# Designing a nanobody against the flagellar chaperone FliS

The target is FliS, a flagellar secretion chaperone from Gammaproteobacteria that keeps flagellin ready for export; the chain used here may be one domain of it. The binder is a nanobody. No binding was measured for this account: the structures and the effects of every mutation are computed. Numbering runs sequentially along each chain, not by an antibody scheme.

Target sequence: MLDFAQGYQAYQHTSVNVKASGADIHSLVLMLFEGFLDELARVEGHIQAKRFDKKAAGVEKLLKILGGLDASLDQEKGGEVALNMHNLYQHCGHSILRASMKNNIAELEHVREVMTNLQEGWQGLLNKA

Starting design: EVQLVESGGGLVQAGGSLRLSCAASGSILLHINMRWYRQAPGKQRELVASIFLLGRTKYVDSVKGRFTISRDNAENTLYLQMNSLKPEDTAVYYCWDLVFNGGVRSYWGQGTQVTVSS

Predicted structure:
Amino acid sequence: MLDFAQGYQAYQHTSVNVKASGADIHSLVLMLFEGFLDELARVEGHIQAKRFDKKAAGVEKLLKILGGLDASLDQEKGGEVALNMHNLYQHCGHSILRASMKNNIAELEHVREVMTNLQEGWQGLLNKA
Amino acid sequence: EVQLVESGGGLVQAGGSLRLSCAASGSILLHINMRWYRQAPGKQRELVASIFLLGRTKYVDSVKGRFTISRDNAENTLYLQMNSLKPEDTAVYYCWDLVFNGGVRSYWGQGTQVTVSS
């Protein structure tokens, strides 16, 4: 089974052939949110089952997915909202690292709330297209 | 810290309209999700409508087509336009906001009473 970072890279290569349209980019971003939330659930399970080697691997995947989401921001045209979104993704990354250090799933549930809300909001852009 | 203040409630005849406002103040970088909730006497608080960071809206089925949630980012104000009001809409209406301001936290307003007479 491919981890999400590898699946994202394969999907990006396919998208090069389709041309970057708003619908293609929005679909990629939604896939990243879904993969993030799936991996977050796995990391929570690893912490609870004390599978710390798998937790560490999962945390690395979460940070890579956040990096992909951050890279999707249009900093030149997005203005203050894009900057604030960048900082929000950094906040989530720091929260994940702190949760991993403390093996504390409560902080991961906070990140889940944020990312679920962002995912739902992003679906609105796709539906408008 | 963030403070939410609702206004615009009152007494209205069935079939009438009201517009609720929720003024947000404080240090706010993003409104990740803003919502209206309501609580009728003897009932639990229920979600009425939600508006997300990028403008997507969602509504509970009982208010679809009658209520419209909107937001004015320049004034940091959330609105609920309530049309075709029914006695069943009688409740205290609460504003809720999931805010990013360097950290993430949710806030509640104190509520505004809406009473719909038959």

In its modelled pose, the starting design lies across a largely helical face of FliS. From CDR1, L29 and L30 sit at target N84, I32 meets target L88, and N33 hydrogen-bonds to target N117. CDR2 covers the stretch from N117 to L125 on the target, with F52, L54 and R56 in contact and K58 in a salt bridge with target E120. CDR3 places L98, F100 and V104 against target helices that include L88, H91 and V114. This design is the first incumbent.

## 1. F to T at position 52, L to M at position 54

Together, these CDR2 mutations are predicted to be damaging, and the incumbent stayed. F52 had rested on N117, E120 and G121 of the target, and L54 on W122 and L125. Neither new side chain could be placed reliably. Threonine offers much less surface than phenylalanine, which may have contributed, but the two mutations were not separated.

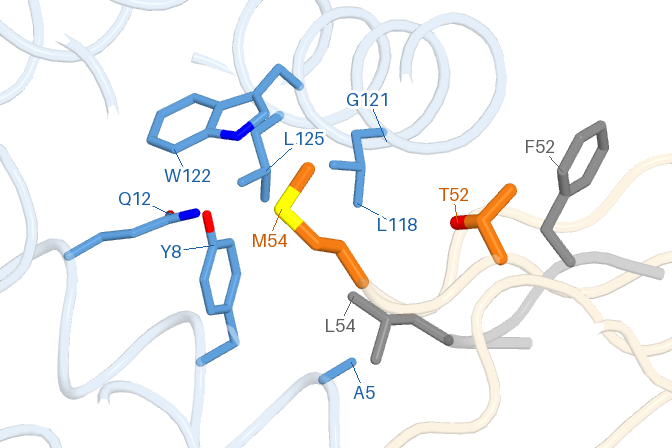
Close-up of L to M at position 54 and F to T at position 52, old side chains gray and new ones orange, with target residues including L118, W122 and L125 in blue. Here and below, any dashes link polar atoms that lie close in one sampled model; a bond that most other predictions lack is treated as absent in the text.

## 2. R to F at position 35, R to L at position 56, F to Y at position 100

This triple mutant is predicted to be severely damaging, so nothing was carried forward. R35, at the end of CDR1, had only grazed target N117. In CDR2, the R56 side chain had hydrogen-bonded to the backbone of target E120 and touched G121 and G124. F100 in CDR3 had covered N87, L88 and H91. The model gave no dependable position for the replacements, and the contacts cannot say which mutation did the harm.

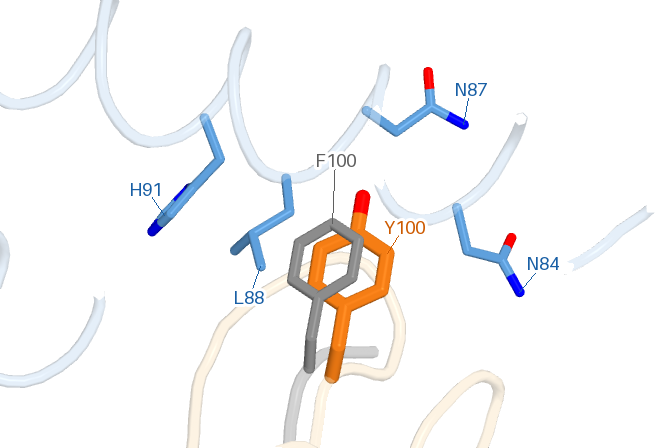
Close-up of F to Y at position 100, laid onto the earlier design's pose, with target residues N84, N87, L88 and H91.

## 3. R to N at position 56

This single mutation is predicted to be advantageous, and N56 joined the incumbent. The shorter, uncharged side chain kept its contact with target G121 and G124 but gave up the hydrogen bond to the backbone of E120. That bond was evidently dispensable in the model. The contacts do not explain why the design improved.

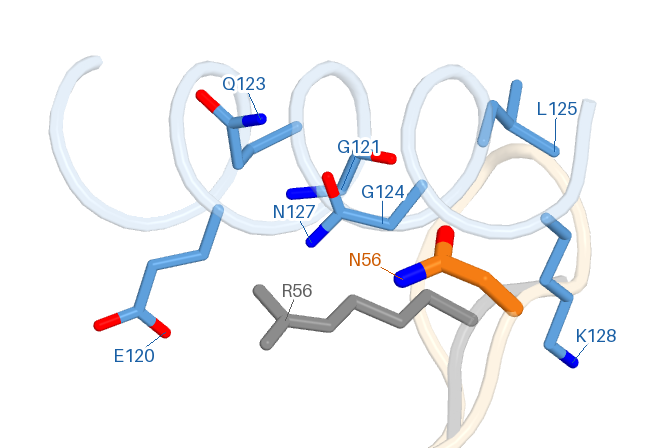
Close-up of R to N at position 56, with target residues including E120, G121, G124 and L125.

## 4. I to K at position 32

In CDR1, this mutation is predicted to be highly damaging, and I32 was retained. The isoleucine had sat against target L88; the lysine had no trustworthy placement. A likely reason is that a positive charge gains little beside a greasy leucine.

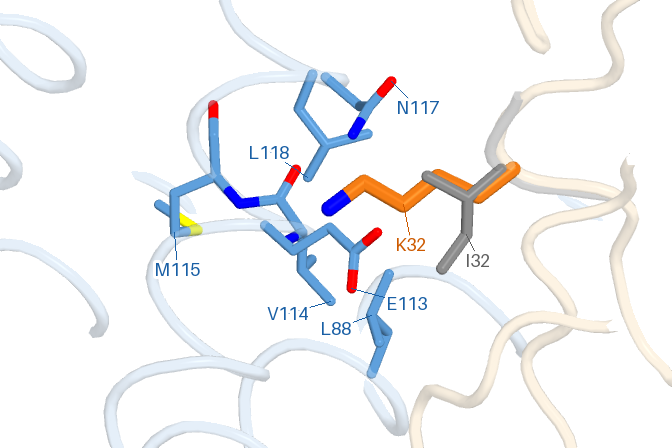
Close-up of I to K at position 32, laid onto the earlier design's pose, with target residues including L88, V114, N117 and L118.

## 5. G to N at position 103, V to I at position 104

This CDR3 pair is predicted to be advantageous, and both mutations were carried forward. G103 had merely brushed target H91, whereas N103 rested on it. V104 had met V114 alone; I104 reached L88, H91, H110 and V114. Nearby, L98 gained contact with target V114 while I32 lost L88. Contact grew overall, but the model cannot tell which mutation mattered, or whether both did.

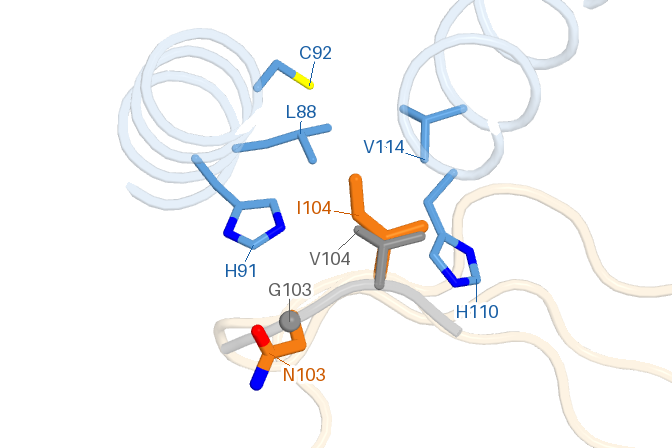
Close-up of V to I at position 104 and G to N at position 103, with target residues L88, H91, C92, H110 and V114.

## 6. L to R at position 98

This CDR3 mutation is predicted to be highly damaging, and L98 stayed. The leucine had lain against E113, V114 and N117 of the target. Arginine might have been expected to pair with acidic E113, yet no reliable pose emerged. Perhaps the cost of placing a long, charged side chain next to V114 outweighed any such attraction.

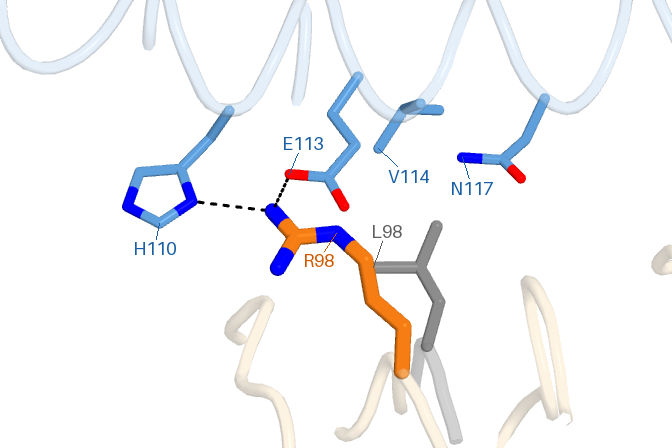
Close-up of L to R at position 98, with target residues H110, E113, V114 and N117.

## 7. I to L at position 32

Conservative as it looks, this mutation is predicted to be severely damaging, and the incumbent was unchanged. By now I32 made only light contact with L88, V114, N117 and L118 on the target, and L32 could not be placed with confidence. Both side chains are greasy and equal in size, so the difference may lie in their shape. The sparse contacts do not account for so large a loss.

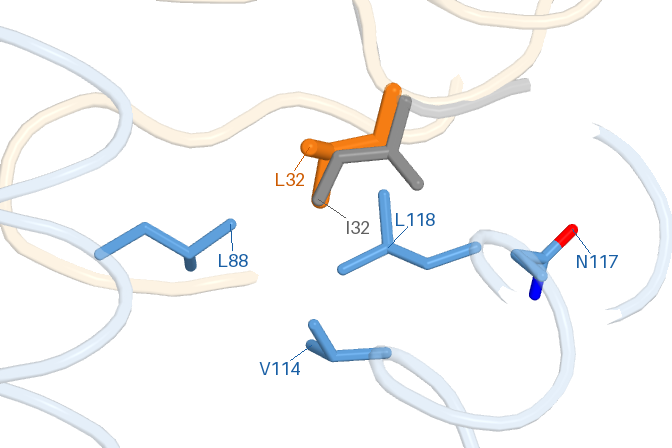
Close-up of I to L at position 32, with target residues L88, V114, N117 and L118.

## 8. I to D at position 32, F to N at position 52

The pair is predicted to be highly damaging and was not kept. I32 had lightly touched the same four target residues, while F52 in CDR2 covered E120 and G121. Both replacements lacked a dependable pose. A negative charge near L88, V114 and L118 is a plausible problem, but this design does not separate it from the loss of the phenylalanine.

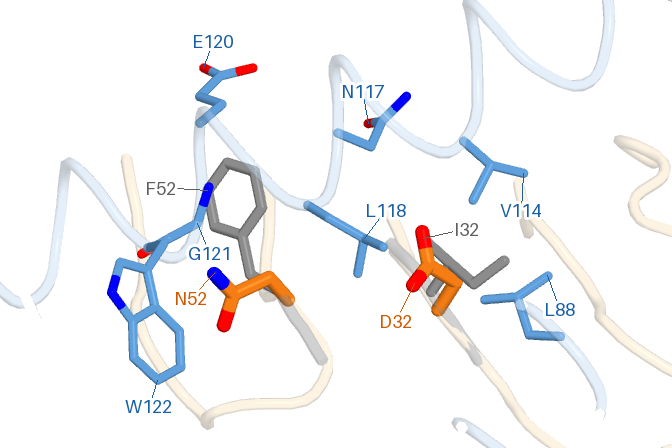
Close-up of I to D at position 32 and F to N at position 52, laid onto the earlier design's pose, with target residues including L88, V114, E120 and G121.

## 9. L to Q at position 29, L to W at position 54, N to S at position 56

This triple mutant is predicted to be strongly advantageous, and all three mutations entered the incumbent. In CDR1, Q29 preserved both the contact with target N84 and the hydrogen bond from its own backbone. In CDR2, L54 had touched G7, W122 and L125; W54 spread over those and Y8, Y11, F33, M85, L118 and G121, and its side chain hydrogen-bonded to the backbone of L118. S56 kept its side-chain hydrogen bond to the backbone of G121 and still met L125, with G124 replacing G121 in the packing. Binder R35 lost a hydrogen bond to N117. The broad aromatic surface of W54 is the most visible change and may explain much of the gain, but the three mutations were never tested apart.

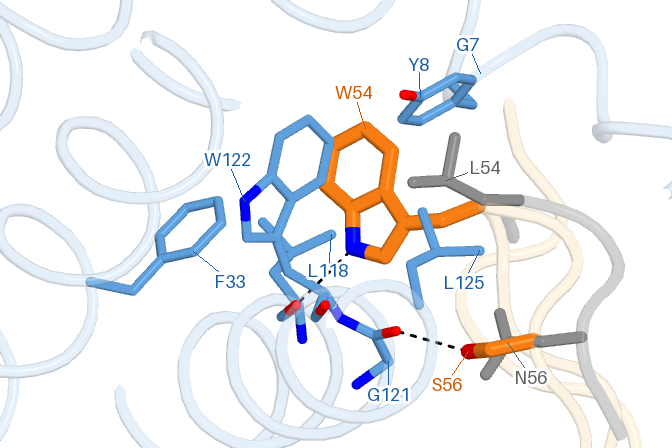
Close-up of L to W at position 54 and N to S at position 56, with target residues including Y8, F33, L118, W122 and L125.

## 10. S to G at position 56

This CDR2 mutation is predicted to be damaging, so S56 remained. The serine had hydrogen-bonded to the backbone of target G121 and touched G124 and L125. G56 held no lasting contact with the target, probably because glycine has no side chain with which to make one.

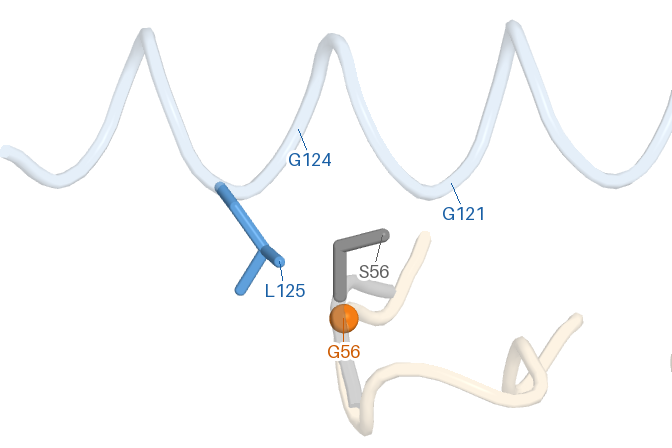
Close-up of S to G at position 56, with target residues G121, G124 and L125.

## 11. S to F at position 56

At the same position, phenylalanine is predicted to be tolerated, with no clear change either way; the incumbent kept S56. F56 gave up the serine's hydrogen bond to G121 but lay against G121, G124, L125 and K128 of the target. Its larger surface may have made up for the lost bond.

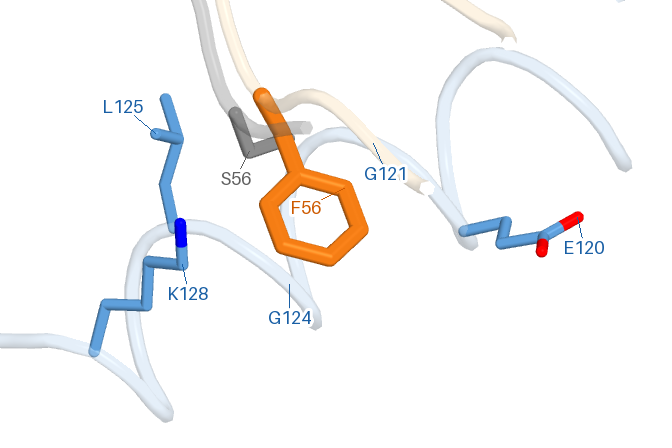
Close-up of S to F at position 56, with target residues E120, G121, G124, L125 and K128.

## 12. N to Y at position 33, L to I at position 53, G to P at position 55

This combination is predicted to be severely damaging, and none of it was kept. N33 in CDR1 had hydrogen-bonded to target N117. In CDR2, L53 had sat on G7 and M85, while G55 scarcely met L125. None of the new residues had a reliable pose. Losing the N33 bond could matter, but the blame cannot be divided among the three.

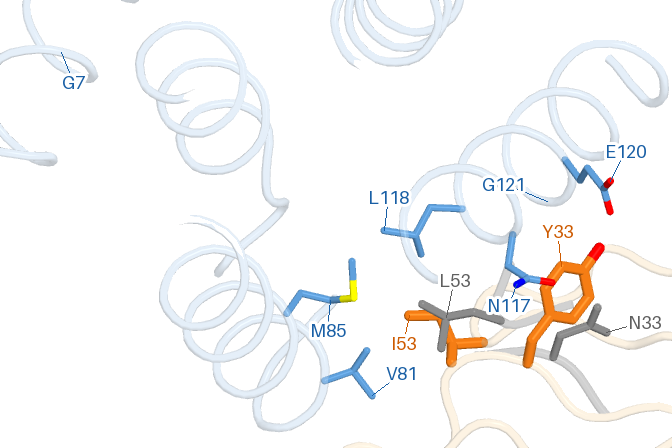
Close-up of L to I at position 53 and N to Y at position 33, with target residues including G7, M85, N117 and L118.

## 13. L to I at position 53, G to V at position 102, I to F at position 104

These three mutations are predicted to be damaging as a set, and the incumbent held. I53 lost G7 and only skimmed M85 and L118 on the target. In CDR3, V102 retained the hydrogen bond from its backbone to H91, and F104 exchanged H110 for C92 while keeping L88, H91 and V114. The weaker contact at position 53 may have contributed, though no single mutation was isolated.

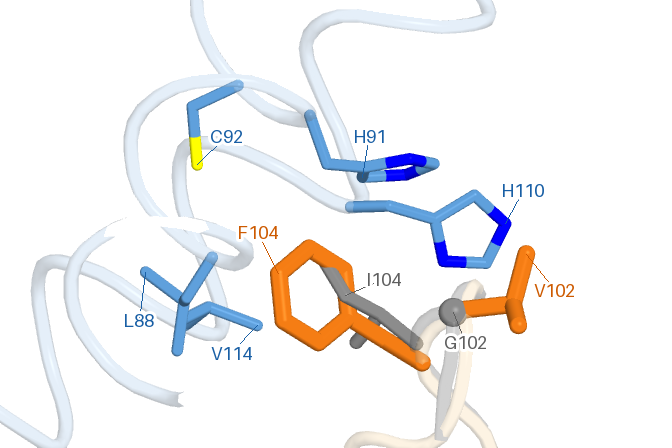
Close-up of I to F at position 104 and G to V at position 102, with target residues L88, H91, C92, H110 and V114.

## 14. I to V at position 104

Returning this CDR3 position to valine is predicted to be tolerated, with essentially no net effect, and I104 was retained. V104 kept H110 and V114 but lost L88 and H91, while framework residue N73 of the binder picked up target Q6. The extra reach of isoleucine therefore seems not to be essential here.

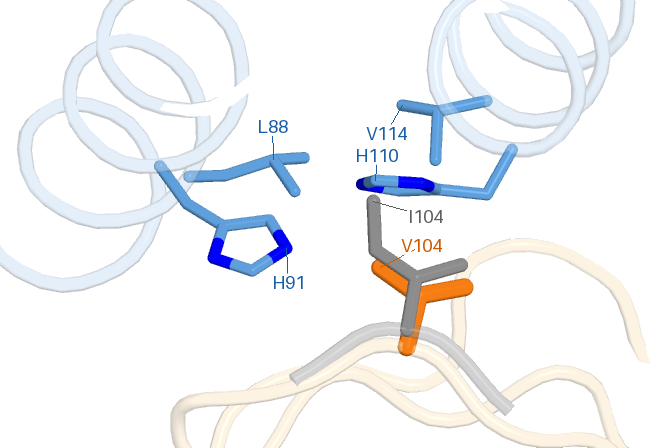
Close-up of I to V at position 104, with target residues L88, H91, H110 and V114.

## 15. I to D at position 32

Tested alone, this mutation is predicted to be highly damaging, and I32 stayed. The isoleucine now rested on target V114, and D32 had no dependable placement. Aspartate's charge is probably unwelcome against that greasy valine. Here the mutation needed no partner at position 52 to do harm.

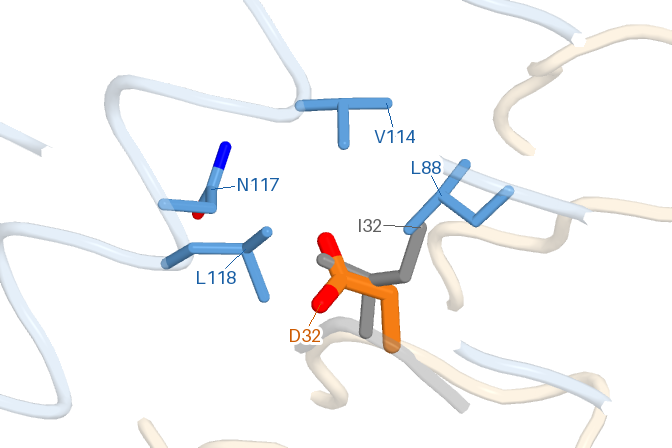
Close-up of I to D at position 32, laid onto the earlier design's pose, with target residues L88, V114, N117 and L118.

## 16. F to D at position 100

This CDR3 mutation is predicted to be severely damaging, and F100 was kept. The phenylalanine had covered N87, L88 and H91 of the target; D100 just skimmed the last two. Elsewhere in the binder, Q29 lost its packing against N84, L30 its contact with M85, and G102 its backbone hydrogen bond to H91. A small, charged side chain probably cannot replace the aromatic surface.

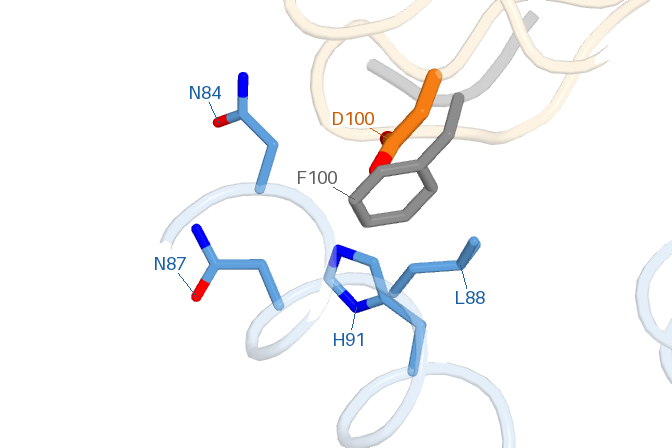
Close-up of F to D at position 100, with target residues N84, N87, L88 and H91.

## 17. F to K at position 52, L to F at position 98

The pair is predicted to be highly damaging and was not adopted. K52 touched N117, E120 and G121 and formed a salt bridge with E120, while F98 kept E113 and N117 and added V114. I32 also gained N117. Against this, W54 lost Y11 and its hydrogen bond to L118, and S56 lost L125. The disturbance around W54 may be part of the reason, but the two mutations were not separated.

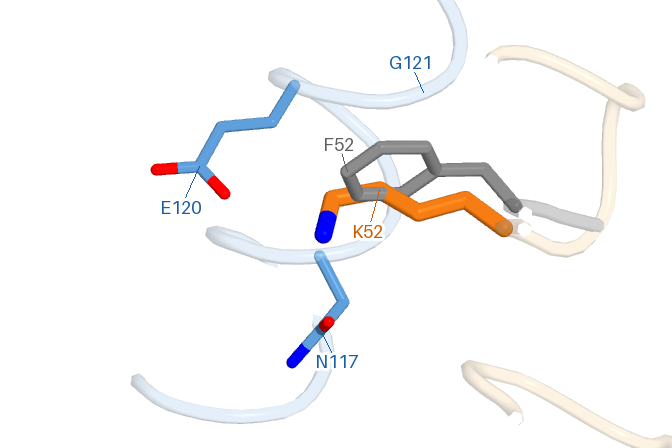
Close-up of F to K at position 52, with target residues N117, E120 and G121.

## The final design

The best design overall is the incumbent formed in section 9, carrying Q29, W54, S56, N103 and I104. It is predicted to be far better than the starting design, with a confidently modelled interface.

Final design: EVQLVESGGGLVQAGGSLRLSCAASGSIQLHINMRWYRQAPGKQRELVASIFLWGSTKYVDSVKGRFTISRDNAENTLYLQMNSLKPEDTAVYYCWDLVFNGNIRSYWGQGTQVTVSS

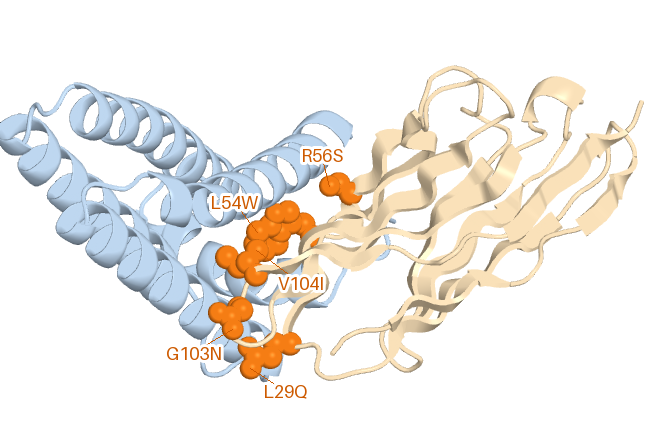
The whole final complex, with the target in pale blue, the binder in pale orange and the side chains that differ from the start as orange spheres.

## What this target wants from a binder

The predictions favor a greasy, partly aromatic binder surface, framed by a few polar contacts. Position 54 appears to suit a large aromatic side chain that can spread between Y8, F33, L118 and W122 of the target, although tryptophan was tested only alongside other mutations. Position 100 favors phenylalanine over N87, L88 and H91; aspartate fared badly there, and tyrosine was never judged alone.

Position 32 is the strictest. Isoleucine is favored, while lysine, aspartate and even leucine were each predicted to be severely damaging. Position 98 favors leucine over arginine beside E113, V114 and N117. Keeping F52 and L53 is the cautious choice, since every design that changed either one fell behind, though always with other mutations present.

Position 56 is more forgiving: it needs a side chain that reaches the G121 to L125 stretch, by a hydrogen bond or by surface, and glycine offers neither. Position 104 accepts valine or isoleucine. N33, bonded to N117, and K58, paired with E120, supply polar contacts worth keeping, although neither was tested alone. Above all, the predictions advise against putting charge at positions 32, 98 or 100, and against assuming that a new salt bridge will pay for lost greasy contact.